Scientist: The target is ribosomal RNA large subunit methyltransferase H from Alphaproteobacteria.

Target sequence: MASKNKQNERKGLCLSIIAVGKVRNDPTKGIFDLYASRLPWRFKLIEIQEGGKYGGPERVKREGLKLISAIPDKAIVVALDENGKKLKSLEFAEMMKKCLESGNRKIAFIIGGADGLSQSVFDRADLIFSLGDMTWPHMLVRSMLAEQLWRSASIINKHPYHRL

Starting minibinder sequence: SALEVLAEMLHEWIATYVEYYKKGKSSKELKKEAEKIAKKYLKENSDMSKSDKKRFKKDAKLLAKAFAEQLKKNQ

This is the structural model for those sequences.
């Protein structure tokens, strides 16, 4: 049906969502898959095992090392953190559009565990964004990101050359 | 499908969560409002199959609890 068109769109951007925590028996998994399946870009979800054995700072450090090791070579790294820059949907779409236009093909979105991200992840990040001033239910963040990515694709398709 | 209805309702729940966080409303108030919204979506989608309605109700209950717990942690 649209198989050939999906392959052409997949050659645009390659998205990696690298998140601490493996989803089990959680309705947000279905919501994530729903939005992810609608993306015009290639994507993968890479789940990092929580470092639940260790105490807070050590757990965050160890999780950070695993997150960094999973980043694809030459990827633009976007860390999600509650203290990051807050972007409206149009601004997020503009960022994605700039990546498409610049020829950068790989974007890795980093989502930490319950205690957040290590400094080493922040040092590696090219951009630090926030989904709002508050923290969200643990497994919902990746679904919210997938929805924002879907909204970005929709905005780009409607206004490919117009500043919004 | 039950999943699509849940995803649509989630937009309203996210907006409600942000509002309640900003206004300092309680997690109990949020859970009550989330349940009211879920009943609304169930009524508006009454043509879903019995199995889809059951799945929607189960998933909505779990998510409403998660939102209420998270709001409490933010306060």
């Amino acid at each position: 049906m649209a198989s050939k068109n999906k392959q052409n769109e997949r050659k645009g951007l390659c998205l990696s969502i690298i998140a601490v925590g493996k989803v089990r028996n959680d309705p947000t998994k279905g919501i994530f898959d729903l939005y992810a399946s609608r993306l015009p870009w290639r994507f993968k979800l890479i789940e990092i095992q929580e470092g639940g054995k260790y105490g807070g700072p050590e757990r965050v450090k160890r999780e950070g090392l695993k997150l960094i090791s999973a980043i694809p070579d030459k990827a633009i790294v976007v860390a999600l953190d509650e203290n990051g820059k807050k972007l409206k949907s149009l601004e997020f779409a503009e960022m994605m559009k700039k990546c498409l236009e610049s020829g950068n093909r790989k974007i890795a979105f980093i989502i930490g565990g319950a205690d957040g991200l290590s400094q080493s992840v922040f040092d590696r990040a090219d951009l630090i964004f926030s989904l709002g001033d508050m923290t969200w239910p643990h497994m919902l963040v990746r679904s919210m990101l997938a929805e924002q990515l879907w909204r970005s694709a929709s905005i780009i398709n409607k206004h490919p050359y117009h500043r919004l | 499908s039950a999943l699509e209805v849940l995803a649509e309702m989630l937009h309203e729940w996210i907006a409600t969560y942000v509002e309640y966080y900003k206004k300092g409303k309680s997690s109990k108030e949020l859970k009550k409002e989330a349940e009211k919204i879920a009943k609304k979506y169930l009524k508006e989608n009454s043509d879903m199959s019995k199995s889809d309605k059951k799945r929607f109700k189960k998933d909505a209950k779990l998510l409403a609890k998660a939102f209420a717990e998270q709001l409490k942690k933010n306060q």

All structures and changes in binding here come from prediction, not measurement.

The first mutant is L3I+N74E. Binder L3 lies against target G30 and I31, and binder N74 hydrogen-bonds to target T135. What happens?

Colleague: The pair is computed to be favorable and becomes the best design so far. I3 keeps the same partners. E74 packs against target T135 and retains a hydrogen bond, though not the one to its backbone. Either substitution could be responsible.

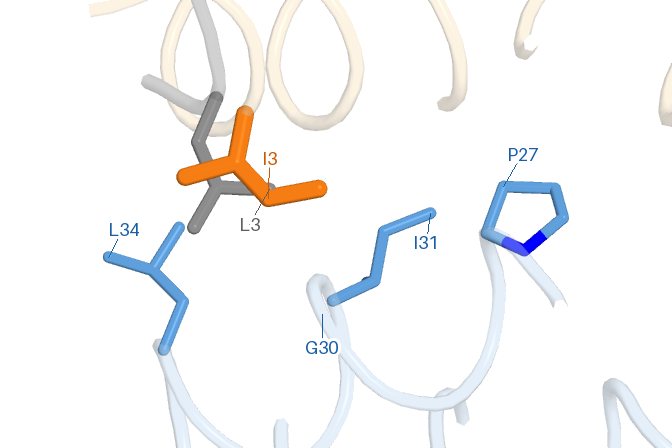
L3I near target G30 and I31, with the old side chain gray, the new one orange and target residues blue. Each close-up shows one of several predicted models, with close polar atoms joined by dashes; only those that persist from model to model count as bonds in the text.

Scientist: Next is I3L+Y17D. I3 touches target G30 and I31, while Y17, also on binder helix 1, covers target M134 and W136 and hydrogen-bonds to the T135 backbone.

Colleague: That is a large predicted loss, with no reliable binding position. Leucine works at position 3 in the starting model, so suspicion falls on Y17D, which puts a short, charged side chain against a greasy patch.

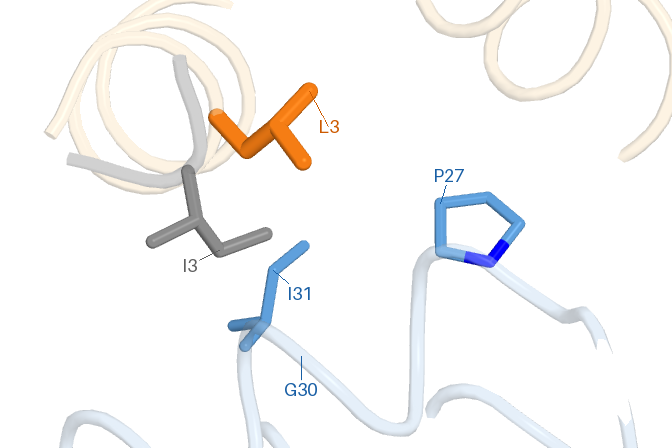
I3L, overlaid on the earlier design's pose, near target P27, G30 and I31.

Scientist: What about D59N+Q70D, on helix 3? D59 rests on target P27, and Q70 hydrogen-bonds to target T135 and touches W136 and P137.

Colleague: It is expected to hurt. N59 still meets target P27, but D70 touches only P137, and binder V18 and Y21 lose target M134. Aspartate may be too short here, although its effect isn't isolated.

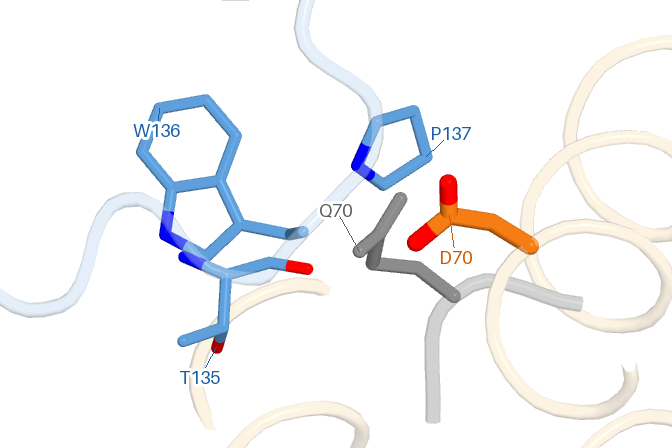
Q70D beside target T135, W136 and P137.

Scientist: And I3Q+M9D? I3 sits on target G30 and I31, whereas M9 has no consistent partner on the target.

Colleague: The modelled interface deteriorates sharply, and the binder cannot be placed with confidence. Glutamine may suit that nonpolar spot poorly, or aspartate may destabilize helix 1.

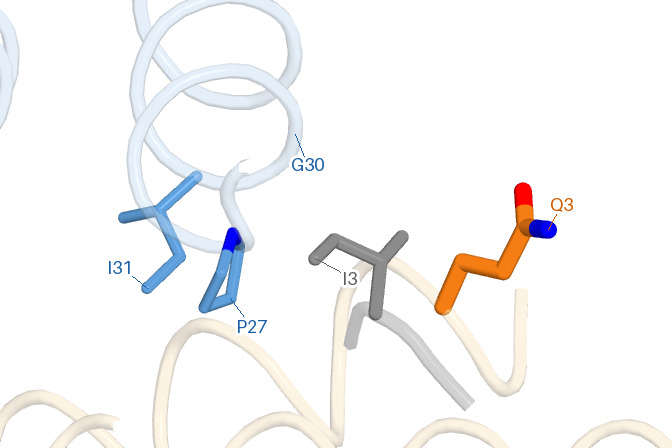
I3Q, superimposed on the earlier design's pose, near target P27, G30 and I31.

Scientist: Then comes S27A+L62Q. Binder S27, on helix 2, makes no lasting target contact, and L62 leans on target P27.

Colleague: The predicted effect is positive, so both substitutions are carried forward. A27 stays off the interface and Q62 still touches target P27, leaving the result unexplained by contacts. Alanine might stabilize its helix.

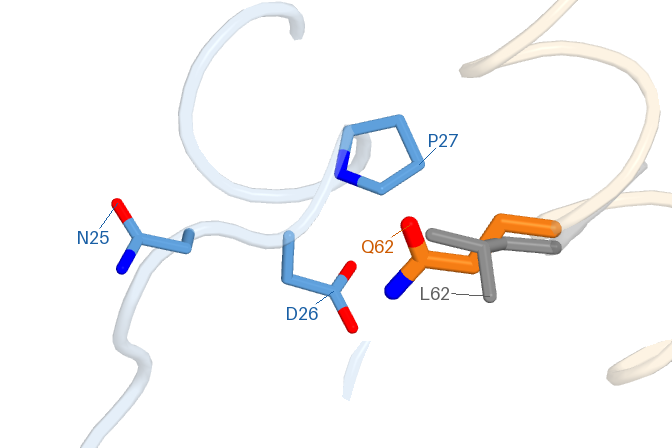
L62Q next to target N25, D26 and P27.

Scientist: How does Q70H fare alone, given Q70's hydrogen bond to target T135 and its packing on W136 and P137?

Colleague: The prediction is essentially unchanged, so Q70 stays. H70 keeps those partners and adds hydrogen bonds to the backbone of target T135 and W136. However, binder Y17 loses its backbone bond and E74 its packing on that threonine, which may cancel the benefit.

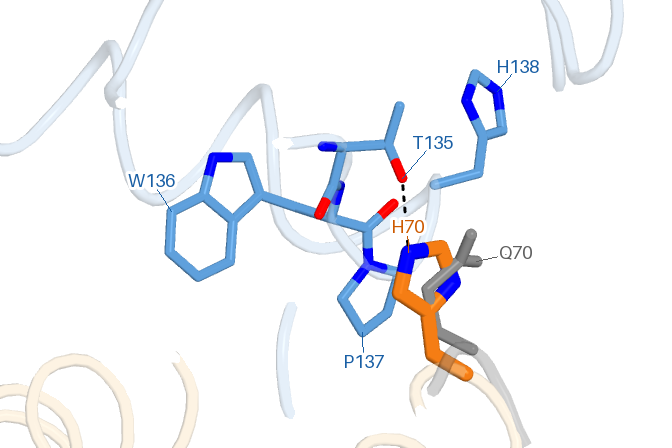
Q70H with target T135, W136, P137 and H138.

Scientist: I14R changes a helix 1 residue that packs against target W136. What does the charge do?

Colleague: The modelled interface improves, making this the best design so far. R14 keeps target W136, reaches M144 and forms a salt bridge with E147. Its long stem probably supplies nonpolar packing while its tip pairs with the acid. That apparently outweighs the like charge of nearby target R151 and some lost contacts, including binder Q70's hydrogen bond.

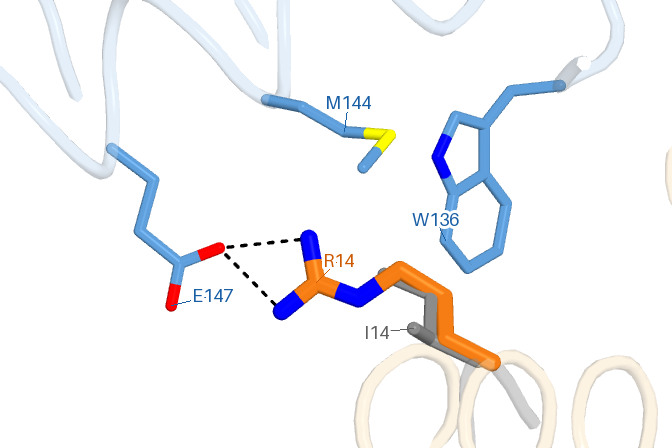
I14R among target W136, M144 and E147.

Scientist: Now H11L+A66M. H11 hydrogen-bonds to target Y35 and E147, and A66 only grazes target P137.

Colleague: This is a predicted gain, and both are kept. L11 packs on target E147 without those hydrogen bonds, M66 spans target T28 and P137, and binder E4 gains a salt bridge to target R38. Added packing may compensate for the lost bonds, but neither substitution can take sole credit.

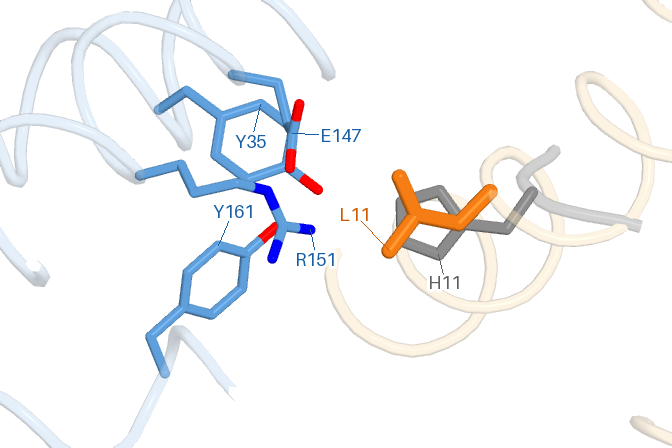
H11L near target Y35, E147, R151 and Y161.

Scientist: What of I3Y+A7L? I3 contacts target G30 and I31, and A7 lies against target Y35.

Colleague: It is computed to be strongly unfavorable. Y3 loses target I31. L7 extends to target M144 and E147, but binder L10, L11 and R14 each lose a partner. The extra bulk may wedge helix 1 out of position.

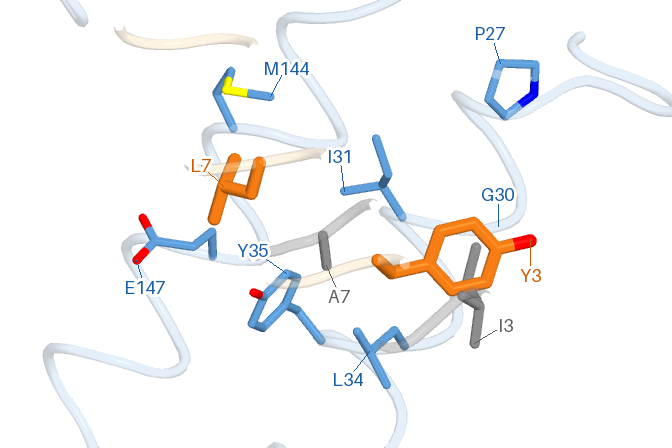
I3Y+A7L facing target G30, I31, Y35, M144 and E147.

Scientist: In E4Q+Y21E, the original E4 touches target L34 and pairs with R38, while Y21 rests on target M134.

Colleague: The predicted effect is negative. Q4 trades the salt bridge for a hydrogen bond, and E21 merely brushes target D133, another acid. Binder Y17 also loses target W136 and its backbone bond. Weaker charge pairing and the missing ring could both contribute.

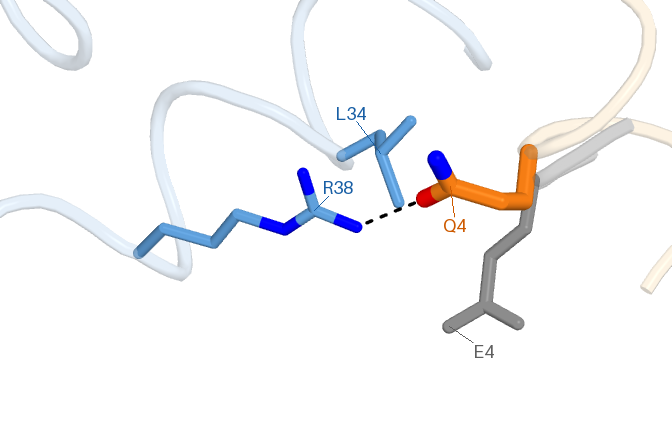
E4Q beside target L34 and R38.

Scientist: Does L63I matter? L63 packs against target P27.

Colleague: It is predicted to be neutral and isn't kept. I63 holds the same contact, and binder L10 picks up target L140. The two similarly sized hydrophobic residues seem interchangeable here.

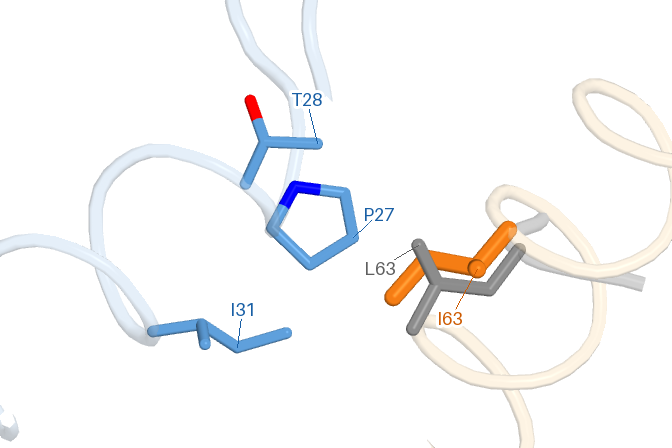
L63I near target P27, T28 and I31.

Scientist: And Y21H+L63I, where Y21 meets target M134 and L63 meets target P27?

Colleague: The modelled interface holds about level, and the best design so far stands. Both contacts survive. Since L63I alone changes little, histidine's ring appears an adequate substitute for tyrosine's.

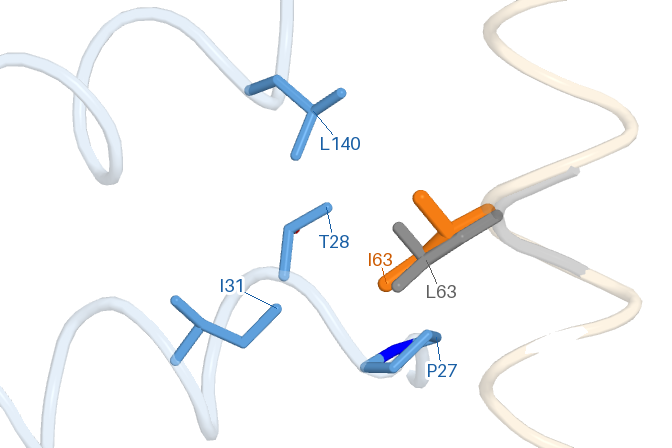
L63I with target P27, T28, I31 and L140.

Scientist: Take M66L+F67R. M66 bridges target T28 and P137, and F67 nestles against target W136, P137 and L140.

Colleague: It is expected to hurt badly. L66 loses target T28. R67 hydrogen-bonds to the target T135 backbone but abandons W136 and L140. Putting a charge in this hydrophobic site, with no acidic partner, is a plausible cause, though M66L may contribute.

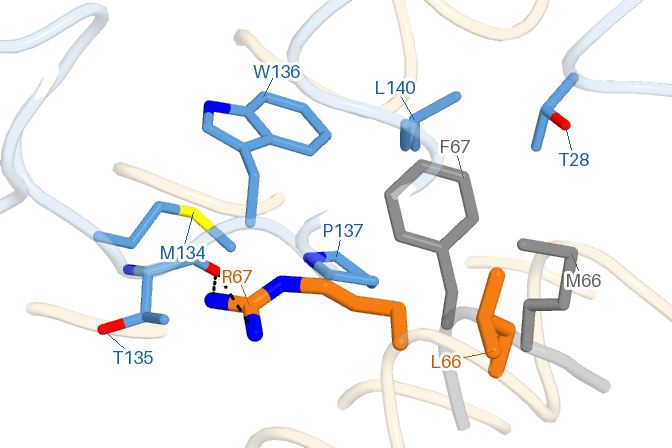
M66L+F67R around target T28, T135, W136, P137 and L140.

Scientist: What about L11Y+R14L? L11 touches target E147, and R14 pairs with that acid while packing on target W136 and M144.

Colleague: The predicted loss is large. Y11 hydrogen-bonds to target E147, but L14 retains only W136. Losing the salt bridge and arginine's reach probably matters, consistent with the I14R result. Tyrosine's bulk could add to the cost.

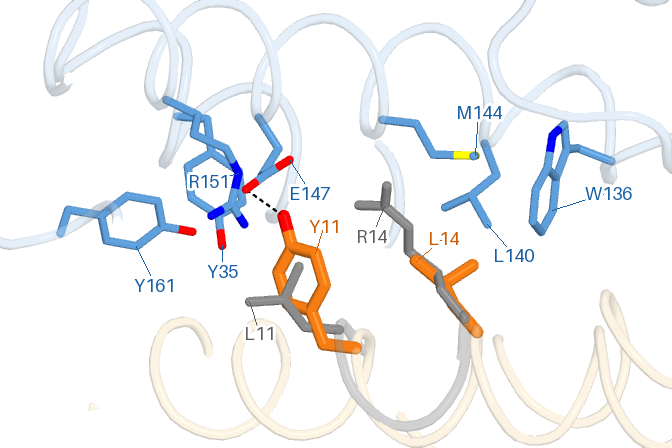
L11Y+R14L near target Y35, W136, M144 and E147.

Scientist: Next, A7M+Y21M. A7 adjoins target Y35, and Y21 covers target M134.

Colleague: That is computed to be unfavorable. M21 has no stable target contact. M7 reaches target M144 and E147, while binder L10 loses target I31 and L11 loses target E147, as in the mutant containing A7L. This suggests crowding at position 7, perhaps compounded by the missing ring.

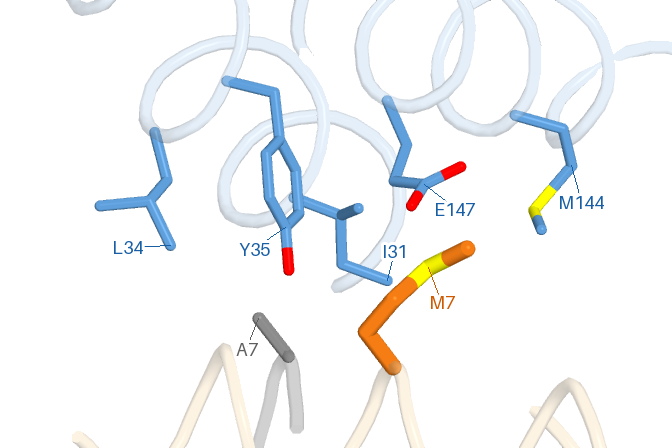
A7M among target Y35, M144 and E147.

Scientist: And Y17L+L63M? Y17 packs on target M134 and W136 and bonds to the T135 backbone, and L63 touches target P27.

Colleague: The modelled interface deteriorates. M63 adds target I31, and binder K22 forms a salt bridge with target D133, but L17 scarcely reaches target M134. Hydrophobicity alone seems insufficient to replace tyrosine's broad ring and hydroxyl, although Y17L isn't tested separately.

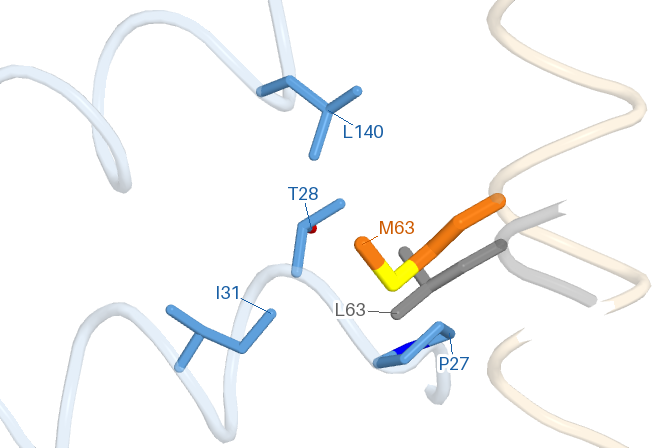
L63M next to target P27, T28, I31 and L140.

Scientist: Which design comes out best overall?

Colleague: The one carrying L3I+H11L+I14R+S27A+L62Q+A66M+N74E. It shows a large predicted gain over the start, with a confidently modelled interface.

Final sequence: SAIEVLAEMLLEWRATYVEYYKKGKSAKELKKEAEKIAKKYLKENSDMSKSDKKRFKKDAKQLAKMFAEQLKKEQ

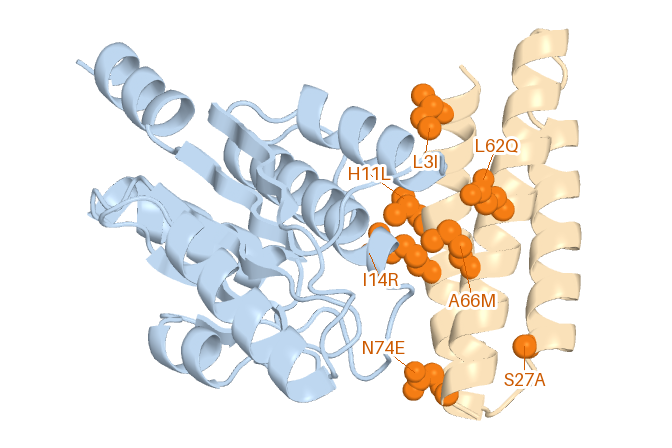
The final complex, with the target pale blue, the binder pale orange and side chains that differ from the start as orange spheres.

Scientist: So what does this target want from a binder?

Colleague: The predictions favor hydrophobic packing from helices 1 and 3, supported by well-placed charges. On helix 1, that means aliphatic residues at 3, 6 and 10 against target I31, a small residue at 7 beside target Y35, and leucine at 11. Arginine at 14, pairing with target E147, has the clearest individual support, and glutamate at 4 complements target R38. Tyrosine at 17, valine at 18 and a ring at 21 cover the target loop around M134 and W136.

On helix 3, they favor leucine or isoleucine at 63 against target P27, methionine at 66, phenylalanine at 67 against target W136, P137 and L140, and glutamine or histidine at 70.

Mostly on evidence from paired substitutions, they argue against bulk at 3 and 7, charge at 17 or 67, removing the rings at 17 and 21, and short replacements at 14 or 70.